# Mutating a nanobody against an archaeal LAGLIDADG protein

The target was an archaeal homing endonuclease LAGLIDADG domain-containing protein.

Target sequence: MRVDWNRHPVSVHSDDKEELERLVNFLKLKYSIRKRSLVMEDREEGGFLFFLYQPCDPRWVAEFMNL

Starting nanobody, numbered sequentially along the chain: QVQLVESGGGLVQAGDSLRLSCAASGRTSKDHNMGWFRQALGKEREFVAVILWDDDSTYYTDSVKGRFTISRDNAKNTVYLQMNSLKPEDTAVYYCAREDHGDDDDDDDDDDEMYWGQGTQVTVSS

The two are predicted to dock like this:
Amino acid sequence: MRVDWNRHPVSVHSDDKEELERLVNFLKLKYSIRKRSLVMEDREEGGFLFFLYQPCDPRWVAEFMNL
Amino acid sequence: QVQLVESGGGLVQAGDSLRLSCAASGRTSKDHNMGWFRQALGKEREFVAVILWDDDSTYYTDSVKGRFTISRDNAKNTVYLQMNSLKPEDTAVYYCAREDHGDDDDDDDDDDEMYWGQGTQVTVSS
Repeated sequence: MRVDWNRHPVSVHSDDKEELERLVNFLKLKYSIRKRSLVMEDREEGGFLFFLYQPCDPRWVAEFMNL
Repeated sequence: QVQLVESGGGLVQAGDSLRLSCAASGRTSKDHNMGWFRQALGKEREFVAVILWDDDSTYYTDSVKGRFTISRDNAKNTVYLQMNSLKPEDTAVYYCAREDHGDDDDDDDDDDEMYWGQGTQVTVSS
């Protein structure tokens, strides 16, 4: 899983769609992150991505990755 | 089902303005964001702008911020992209997108759906 923290909006990338769906739910349930895109296909690089439309602490994504 | 139809694209000169429209038809009862993406020849489709359903908050990619304005008219089920101070780098096919969110308190995302328009070409000559 890769996150482009230096672009706006921030984008989150993975080859595993279910991983991104789990992250979306984790951020929603634990940190009330609701302003985001749906998970969509990355037609250029392959795999999947979503965009964050609100601030998200990188430590929250790191927490998810350690579960 | 939802259908999205873009219009307003064309050939213009650098510094000109254009307004794109995206009319939505079909079921409209879900919470949904509306947005614009673009794809230049030989490049990946990129995010341009979004307007959120709950508070009409807007977000833009950095390269268009201050030049482009997204807005919507819910009575007409239409979203607009006002593009000012156009540059040759803005040349792309512009796609309208609708993000239907399954808005509940569990982790069920079965009702999420992305809809895309057919695209409208914008060409900015120098």

All structures and binding outcomes described here were computed, and none was measured.

## 1. S57N and M114R

As a variant of the starting design, the first parent, S57N/M114R was predicted to be a weaker binder. It gave no reliable model of the complex. Ser57 in CDR2 had only grazed target Lys35, whereas Met114 in CDR3 had packed against target Leu38 and Met40. Placing a charge against those nonpolar side chains may have been costly, although the mutations were not separated.

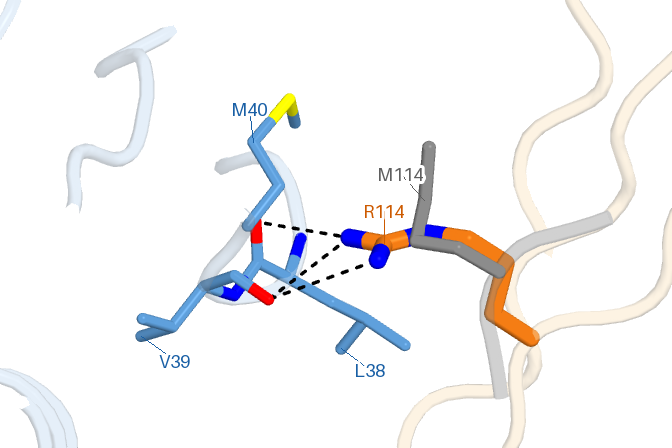
M114R beside target Leu38, Val39 and Met40, with the old side chain gray, the new one orange and target residues blue. The close-ups each come from a single predicted structure, whose polar contacts are dashed; the text follows the consensus of the predictions, so the two can differ.

## 2. V50E and E99P

The predicted effect of V50E with E99P on binding was strongly negative, and the nanobody could not be placed with confidence. In the parent, Val50 in CDR2 packed against target Tyr53. Glu99 in CDR3 hydrogen-bonded to the same tyrosine and lay against target Ser37 and Leu38. A carboxylate at 50 and a proline at 99 could each have disturbed the hold on Tyr53.

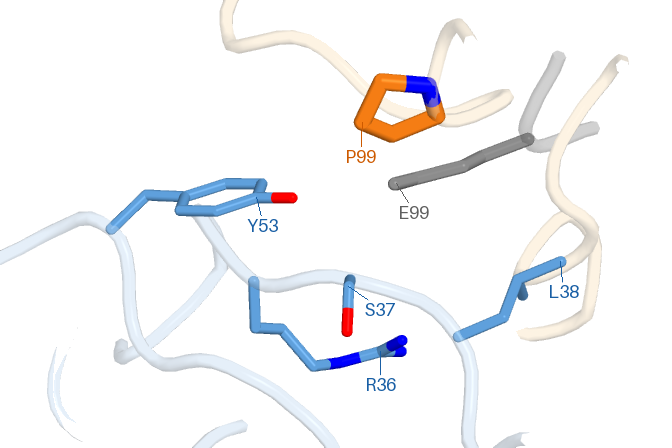
E99P with target Arg36, Ser37, Leu38 and Tyr53.

## 3. D112W and E113M

For the CDR3 pair D112W and E113M, the binding outlook was very likely negative. No dependable bound structure emerged. Asp112 had packed on target Leu38 near the like charge of target Glu21, and Glu113 had only brushed Leu38. Any relief from repulsion was perhaps outweighed by the difficulty of accommodating tryptophan and methionine.

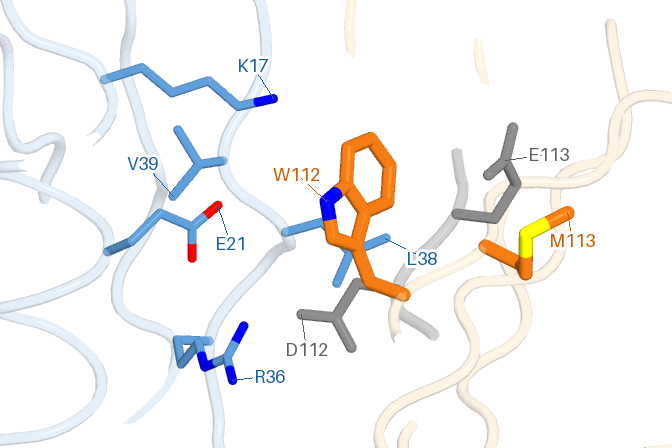
D112W and E113M near target Glu21, Arg36 and Leu38.

## 4. E99Q and M114L

The variant carrying E99Q and M114L was predicted to be a much weaker binder than the parent, with an uncertain binding position. Both mutations were conservative, but both altered CDR3 residues that touched target Leu38. Glutamine lacks the charge with which Glu99 met the hydroxyl of target Tyr53, and branched leucine may fit against target Met40 less well than flexible methionine.

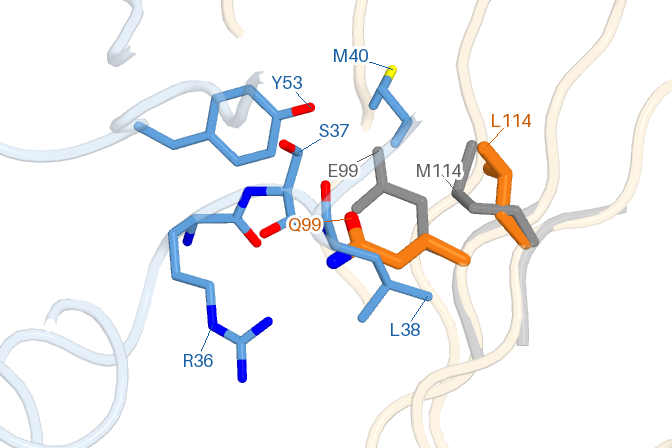
E99Q and M114L, overlaid on the parent's pose, with target Ser37, Leu38, Met40 and Tyr53.

## 5. Y59D

The computed effect of Y59D on binding was positive. Tyr59 in CDR2 had packed on target Tyr53 and hydrogen-bonded to its backbone. Asp59 instead packed against target His8 and formed a hydrogen bond with it, a natural pairing of carboxylate and imidazole. Binder Glu99 also gained a hydrogen bond to the backbone of target Leu38, suggesting that the smaller residue let the nanobody settle slightly differently. This variant became the parent.

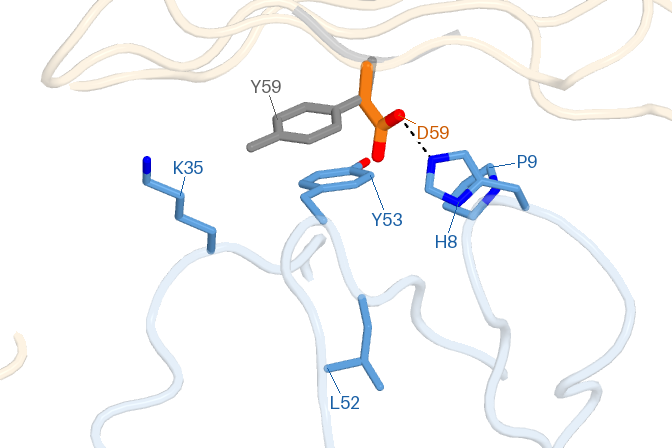
Y59D with target His8, Pro9 and Tyr53.

## 6. V50W and L52G

The binding outlook for V50W with L52G was strongly unfavorable, and the Y59D parent was kept. No reliable complex was obtained. Both original CDR2 residues had packed on target Tyr53, and Leu52 had also touched target Lys35. Tryptophan may have crowded the tyrosine, while glycine left no side chain to support it.

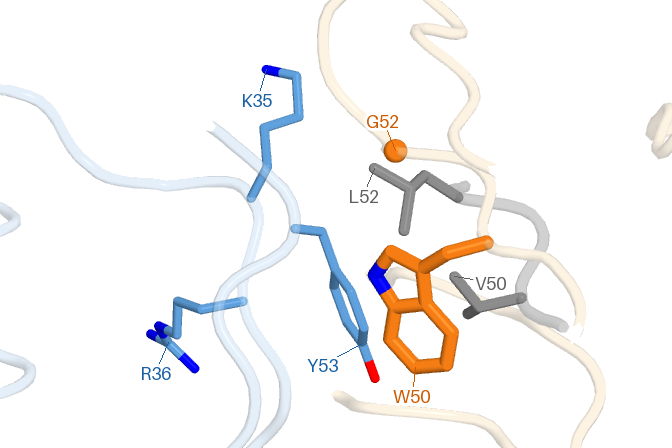
V50W and L52G with target Lys35, Arg36 and Tyr53.

## 7. S57E and D59Y

As a variant of the parent, S57E/D59Y was expected to be a weaker binder. Glu57 turned a marginal contact with target Lys35 into a salt bridge, and the restored Tyr59 regained its packing and backbone hydrogen bond with target Tyr53. Although binder Asp62 now touched target His8, the hydrogen bonds from position 59 to His8 and from Glu99 to the target Leu38 backbone were gone. The reversion probably undid the earlier gain.

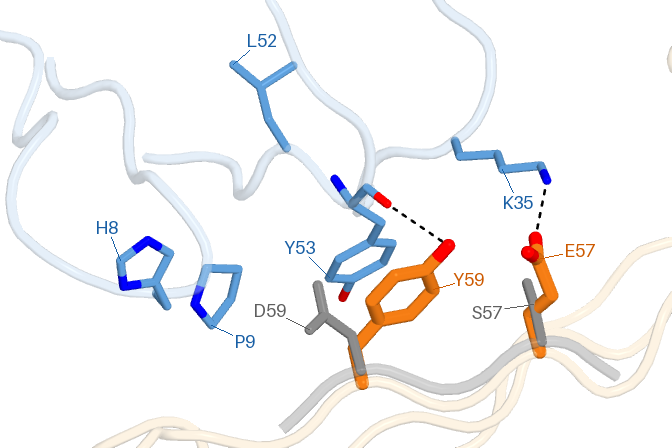
D59Y and S57E with target His8, Lys35 and Tyr53.

## 8. N33P and L52Y

The modelled effect of N33P with L52Y on binding was strongly negative. Asn33 in CDR1 had lightly touched target Arg36 and Tyr53, whereas Pro33 made no lasting contact. Tyr52 kept leucine's packing on target Lys35 and Tyr53 and added a hydrogen bond to the target Arg36 backbone. Binder Glu44, however, came near the like charge of target Asp42. These contacts hardly explained so large a loss; proline may have distorted CDR1.

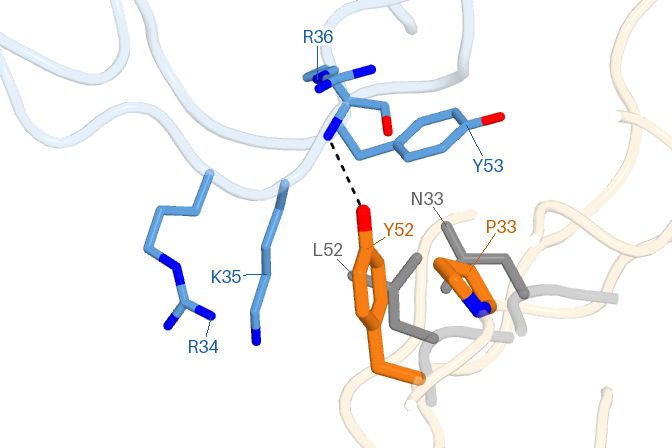
L52Y and N33P with target Lys35, Arg36 and Tyr53.

## 9. S57E

For S57E alone, the binding outlook was likely neutral, and the parent was unchanged. Glutamate again formed the salt bridge to target Lys35 that serine could not. The cost of stripping water from two charges may have cancelled their attraction. This result pointed to D59Y as the main liability in variant 7.

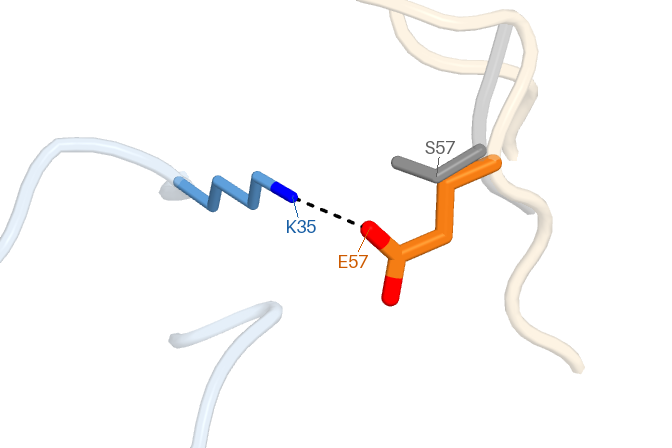
S57E beside target Lys35.

## 10. S57K

The S57K variant was predicted to be a much weaker binder than the parent. Serine's light contact with target Lys35 disappeared, and Lys57 found no steady partner. Repulsion between the two lysines was a plausible cause, and a new salt bridge from binder Asp54 to Lys35 did not compensate.

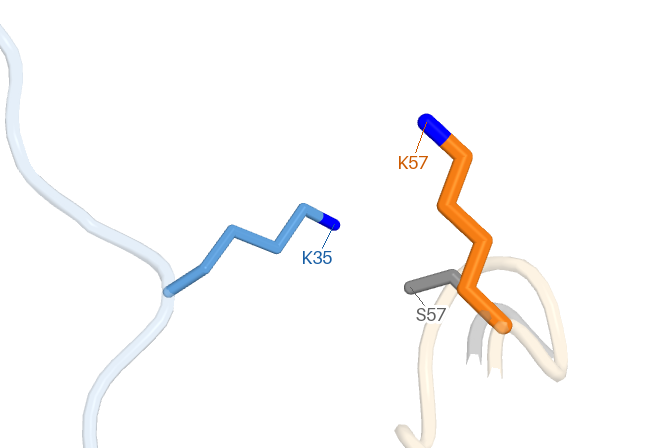
S57K and target Lys35.

## 11. D31P and D59N

The predicted effect of D31P with D59N on binding was positive. Position 31 in CDR1 made no steady target contact before or after. Asn59 gave up aspartate's contacts with target His8, instead packing on target Tyr53 and hydrogen-bonding to its backbone. Tyr59 had made the same contacts, so these alone did not explain the gain. The smaller amide may have fitted better, or proline may have stiffened CDR1. Both mutations passed into the new parent.

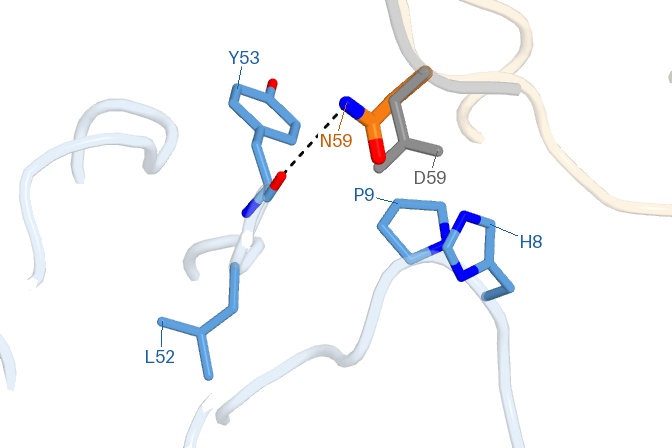
D59N with target His8, Pro9 and Tyr53.

## 12. W53K and H101F

The binding outlook for W53K with H101F was likely positive. Binder position 53 in CDR2 had no lasting target contact as either tryptophan or lysine. In CDR3, Phe101 packed on target Arg36 and Leu38 as histidine had, but with a larger, less polar ring that plausibly suited both. Binder Asn33 gained a hydrogen bond to the Arg36 backbone, while Glu99 lost its bond to target Tyr53 and Met114 no longer packed on Leu38. Neither mutation was tested alone, and both were carried forward.

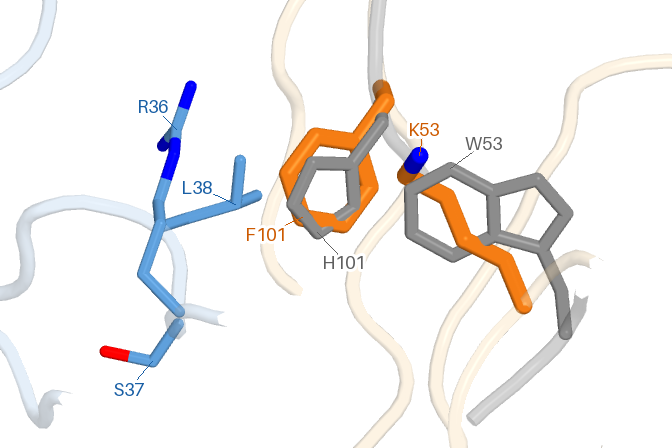
H101F and W53K, with target Arg36, Ser37 and Leu38.

## 13. S57G and F101L

As a variant of this parent, S57G/F101L was predicted to be a far weaker binder. Gly57 lost the slight contact with target Lys35, and Leu101 packed on target Leu38 but no longer on Arg36. The hydrogen bonds from binder Asn33 and Glu99 to the target backbone disappeared, as did the salt bridge from binder Asp55 to Lys35. Binder Asp56 gained packing and a backbone hydrogen bond with Lys35. A more flexible CDR2, the missing ring, or both may have shifted the interface.

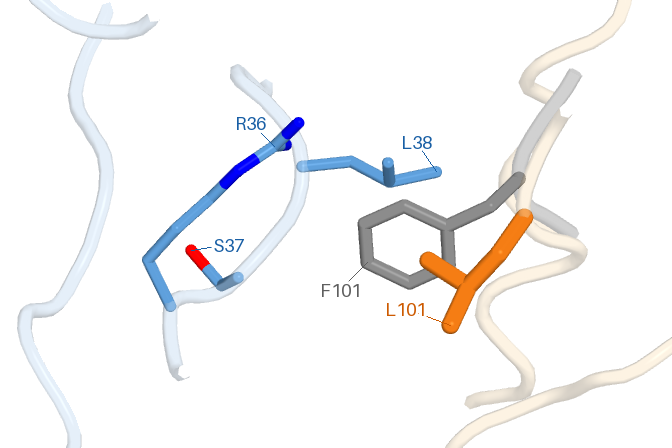
F101L with target Arg36, Ser37 and Leu38.

## 14. S57R and F101I

The computed effect of S57R with F101I on binding was strongly negative, with no well-defined complex. Arginine put a positive charge near target Lys35, as S57K had. Isoleucine removed the flat ring that had lain against target Arg36 and Leu38. Either could have accounted for the loss.

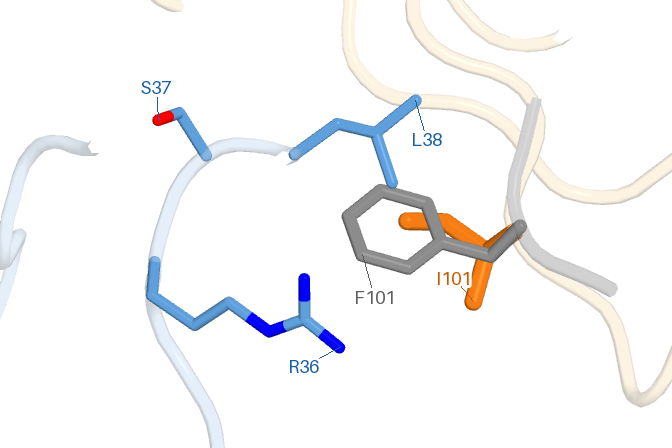
F101I, overlaid on the parent's pose, with target Arg36, Ser37 and Leu38.

## 15. N33Y and E113T

For N33Y with E113T, the binding outlook was very likely negative, and the bound position was uncertain. Asn33 had hydrogen-bonded to the target Arg36 backbone, a short-range contact that a long tyrosine would struggle to reproduce. Glu113 had merely grazed target Leu38, so N33Y seemed the likelier cause, although it was not isolated.

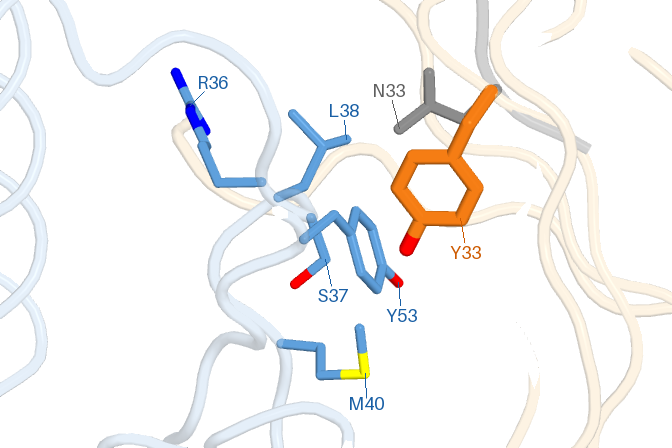
N33Y, overlaid on the parent's pose, with target Arg36, Leu38 and Tyr53.

## 16. E99R and D112N

The E99R/D112N variant was expected to be a much weaker binder than the parent and gave no trustworthy structure. Asn112 would have removed the like charge near target Glu21 with little change in the shape that packed on target Leu38. Arg99, however, reversed the charge and increased the length of a residue that lay against target Ser37 and Leu38 and bonded to the Leu38 backbone. That disruption may have masked any benefit.

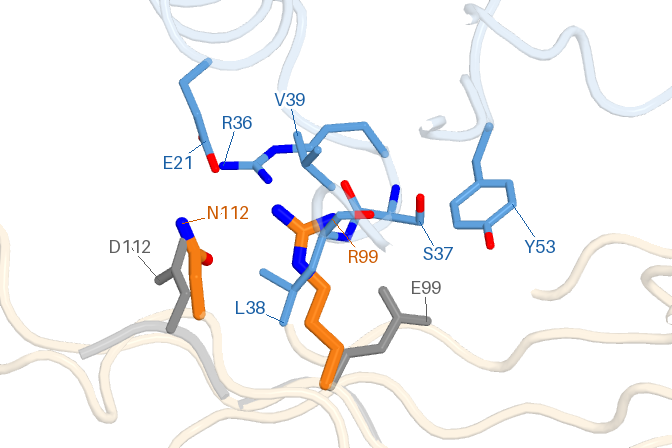
E99R and D112N, overlaid on the parent's pose, with target Glu21, Ser37 and Leu38.

## 17. E99N

The predicted effect of E99N alone on binding was strongly negative, again without a reliable complex. Asparagine is shorter than glutamate and uncharged, so it probably could not maintain the packing on target Ser37 and Leu38 or the hydrogen bond to the Leu38 backbone. Together with the proline, glutamine and arginine variants, this suggested that both reach and negative charge mattered here.

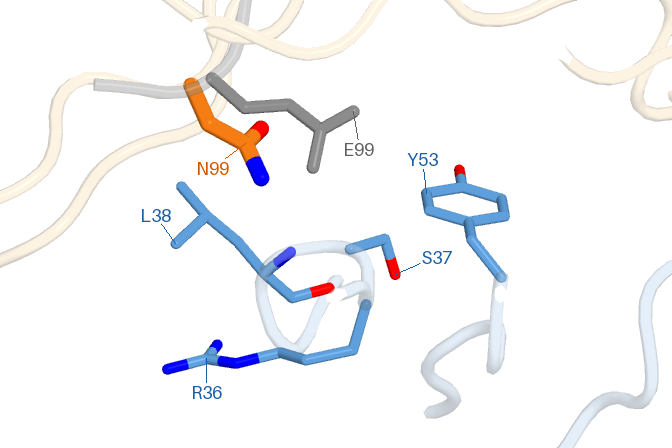
E99N, overlaid on the parent's pose, with target Ser37, Leu38 and Tyr53.

## 18. L52G and F101A

The binding outlook for L52G with F101A was strongly unfavorable, and no clear binding mode was found. Leu52 had packed on target Lys35 and Tyr53, and Phe101 on target Arg36 and Leu38. Truncating both presumably removed nonpolar support from two parts of the interface at once.

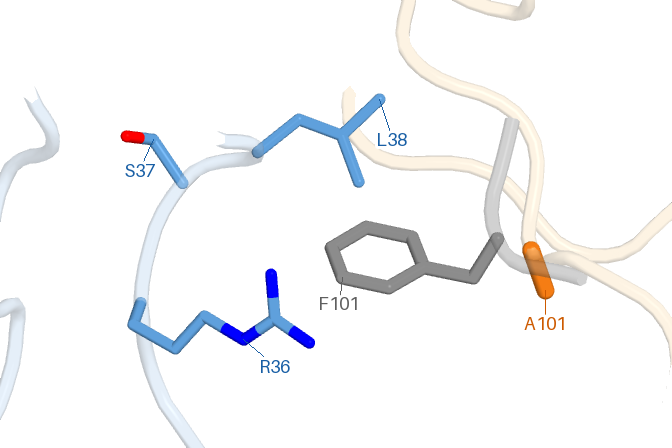
F101A, overlaid on the parent's pose, with target Arg36, Ser37 and Leu38.

## The resulting design

The best design was variant 12, which differed from the start by D31P, W53K, Y59N and H101F. It was predicted to bind far better than the starting nanobody, with a confidently modelled interface.

Final sequence: QVQLVESGGGLVQAGDSLRLSCAASGRTSKPHNMGWFRQALGKEREFVAVILKDDDSTNYTDSVKGRFTISRDNAKNTVYLQMNSLKPEDTAVYYCAREDFGDDDDDDDDDDEMYWGQGTQVTVSS

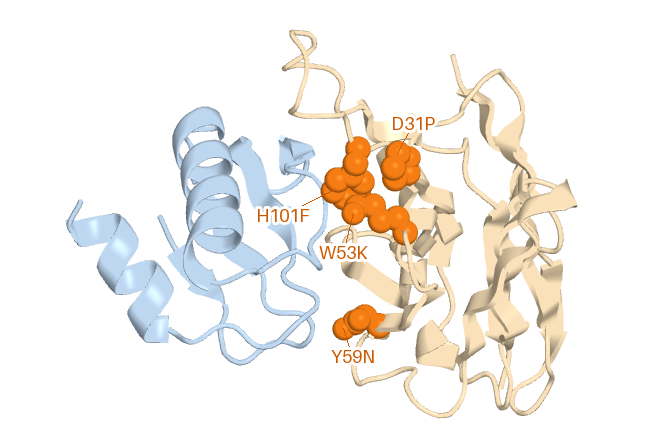
The final complex, with the target pale blue, the binder pale orange and the side chains that differ from the start as orange spheres.

## What the target asks of a binder

The predictions favored a close fit to the target loop from Lys35 to Leu38. On the binder, this meant glutamate at 99 and a small amide at 33, hydrogen-bonded to the backbones of Leu38 and Arg36 respectively, and an aromatic ring at 101 against both side chains. Only position 99 among these was tested alone.

Beside that loop, the favored design covered target Pro9, Met40, Phe51 and Tyr53 with nonpolar residues: the unmutated framework Phe37 and Phe47, together with Val50, Leu52 and Met114. At binder position 59, next to Tyr53, small polar residues were preferred to tyrosine. Binder Asp55 and Asp104 formed salt bridges with target Lys35 and Lys28, although a further bridge from position 57 brought no predicted gain.

The predictions argued most directly against replacing Glu99 or placing a positive charge at 57. Paired mutations also cautioned against losing the ring at 101, removing the side chain at 52, and adding bulk or charge at 33, 50 or 114.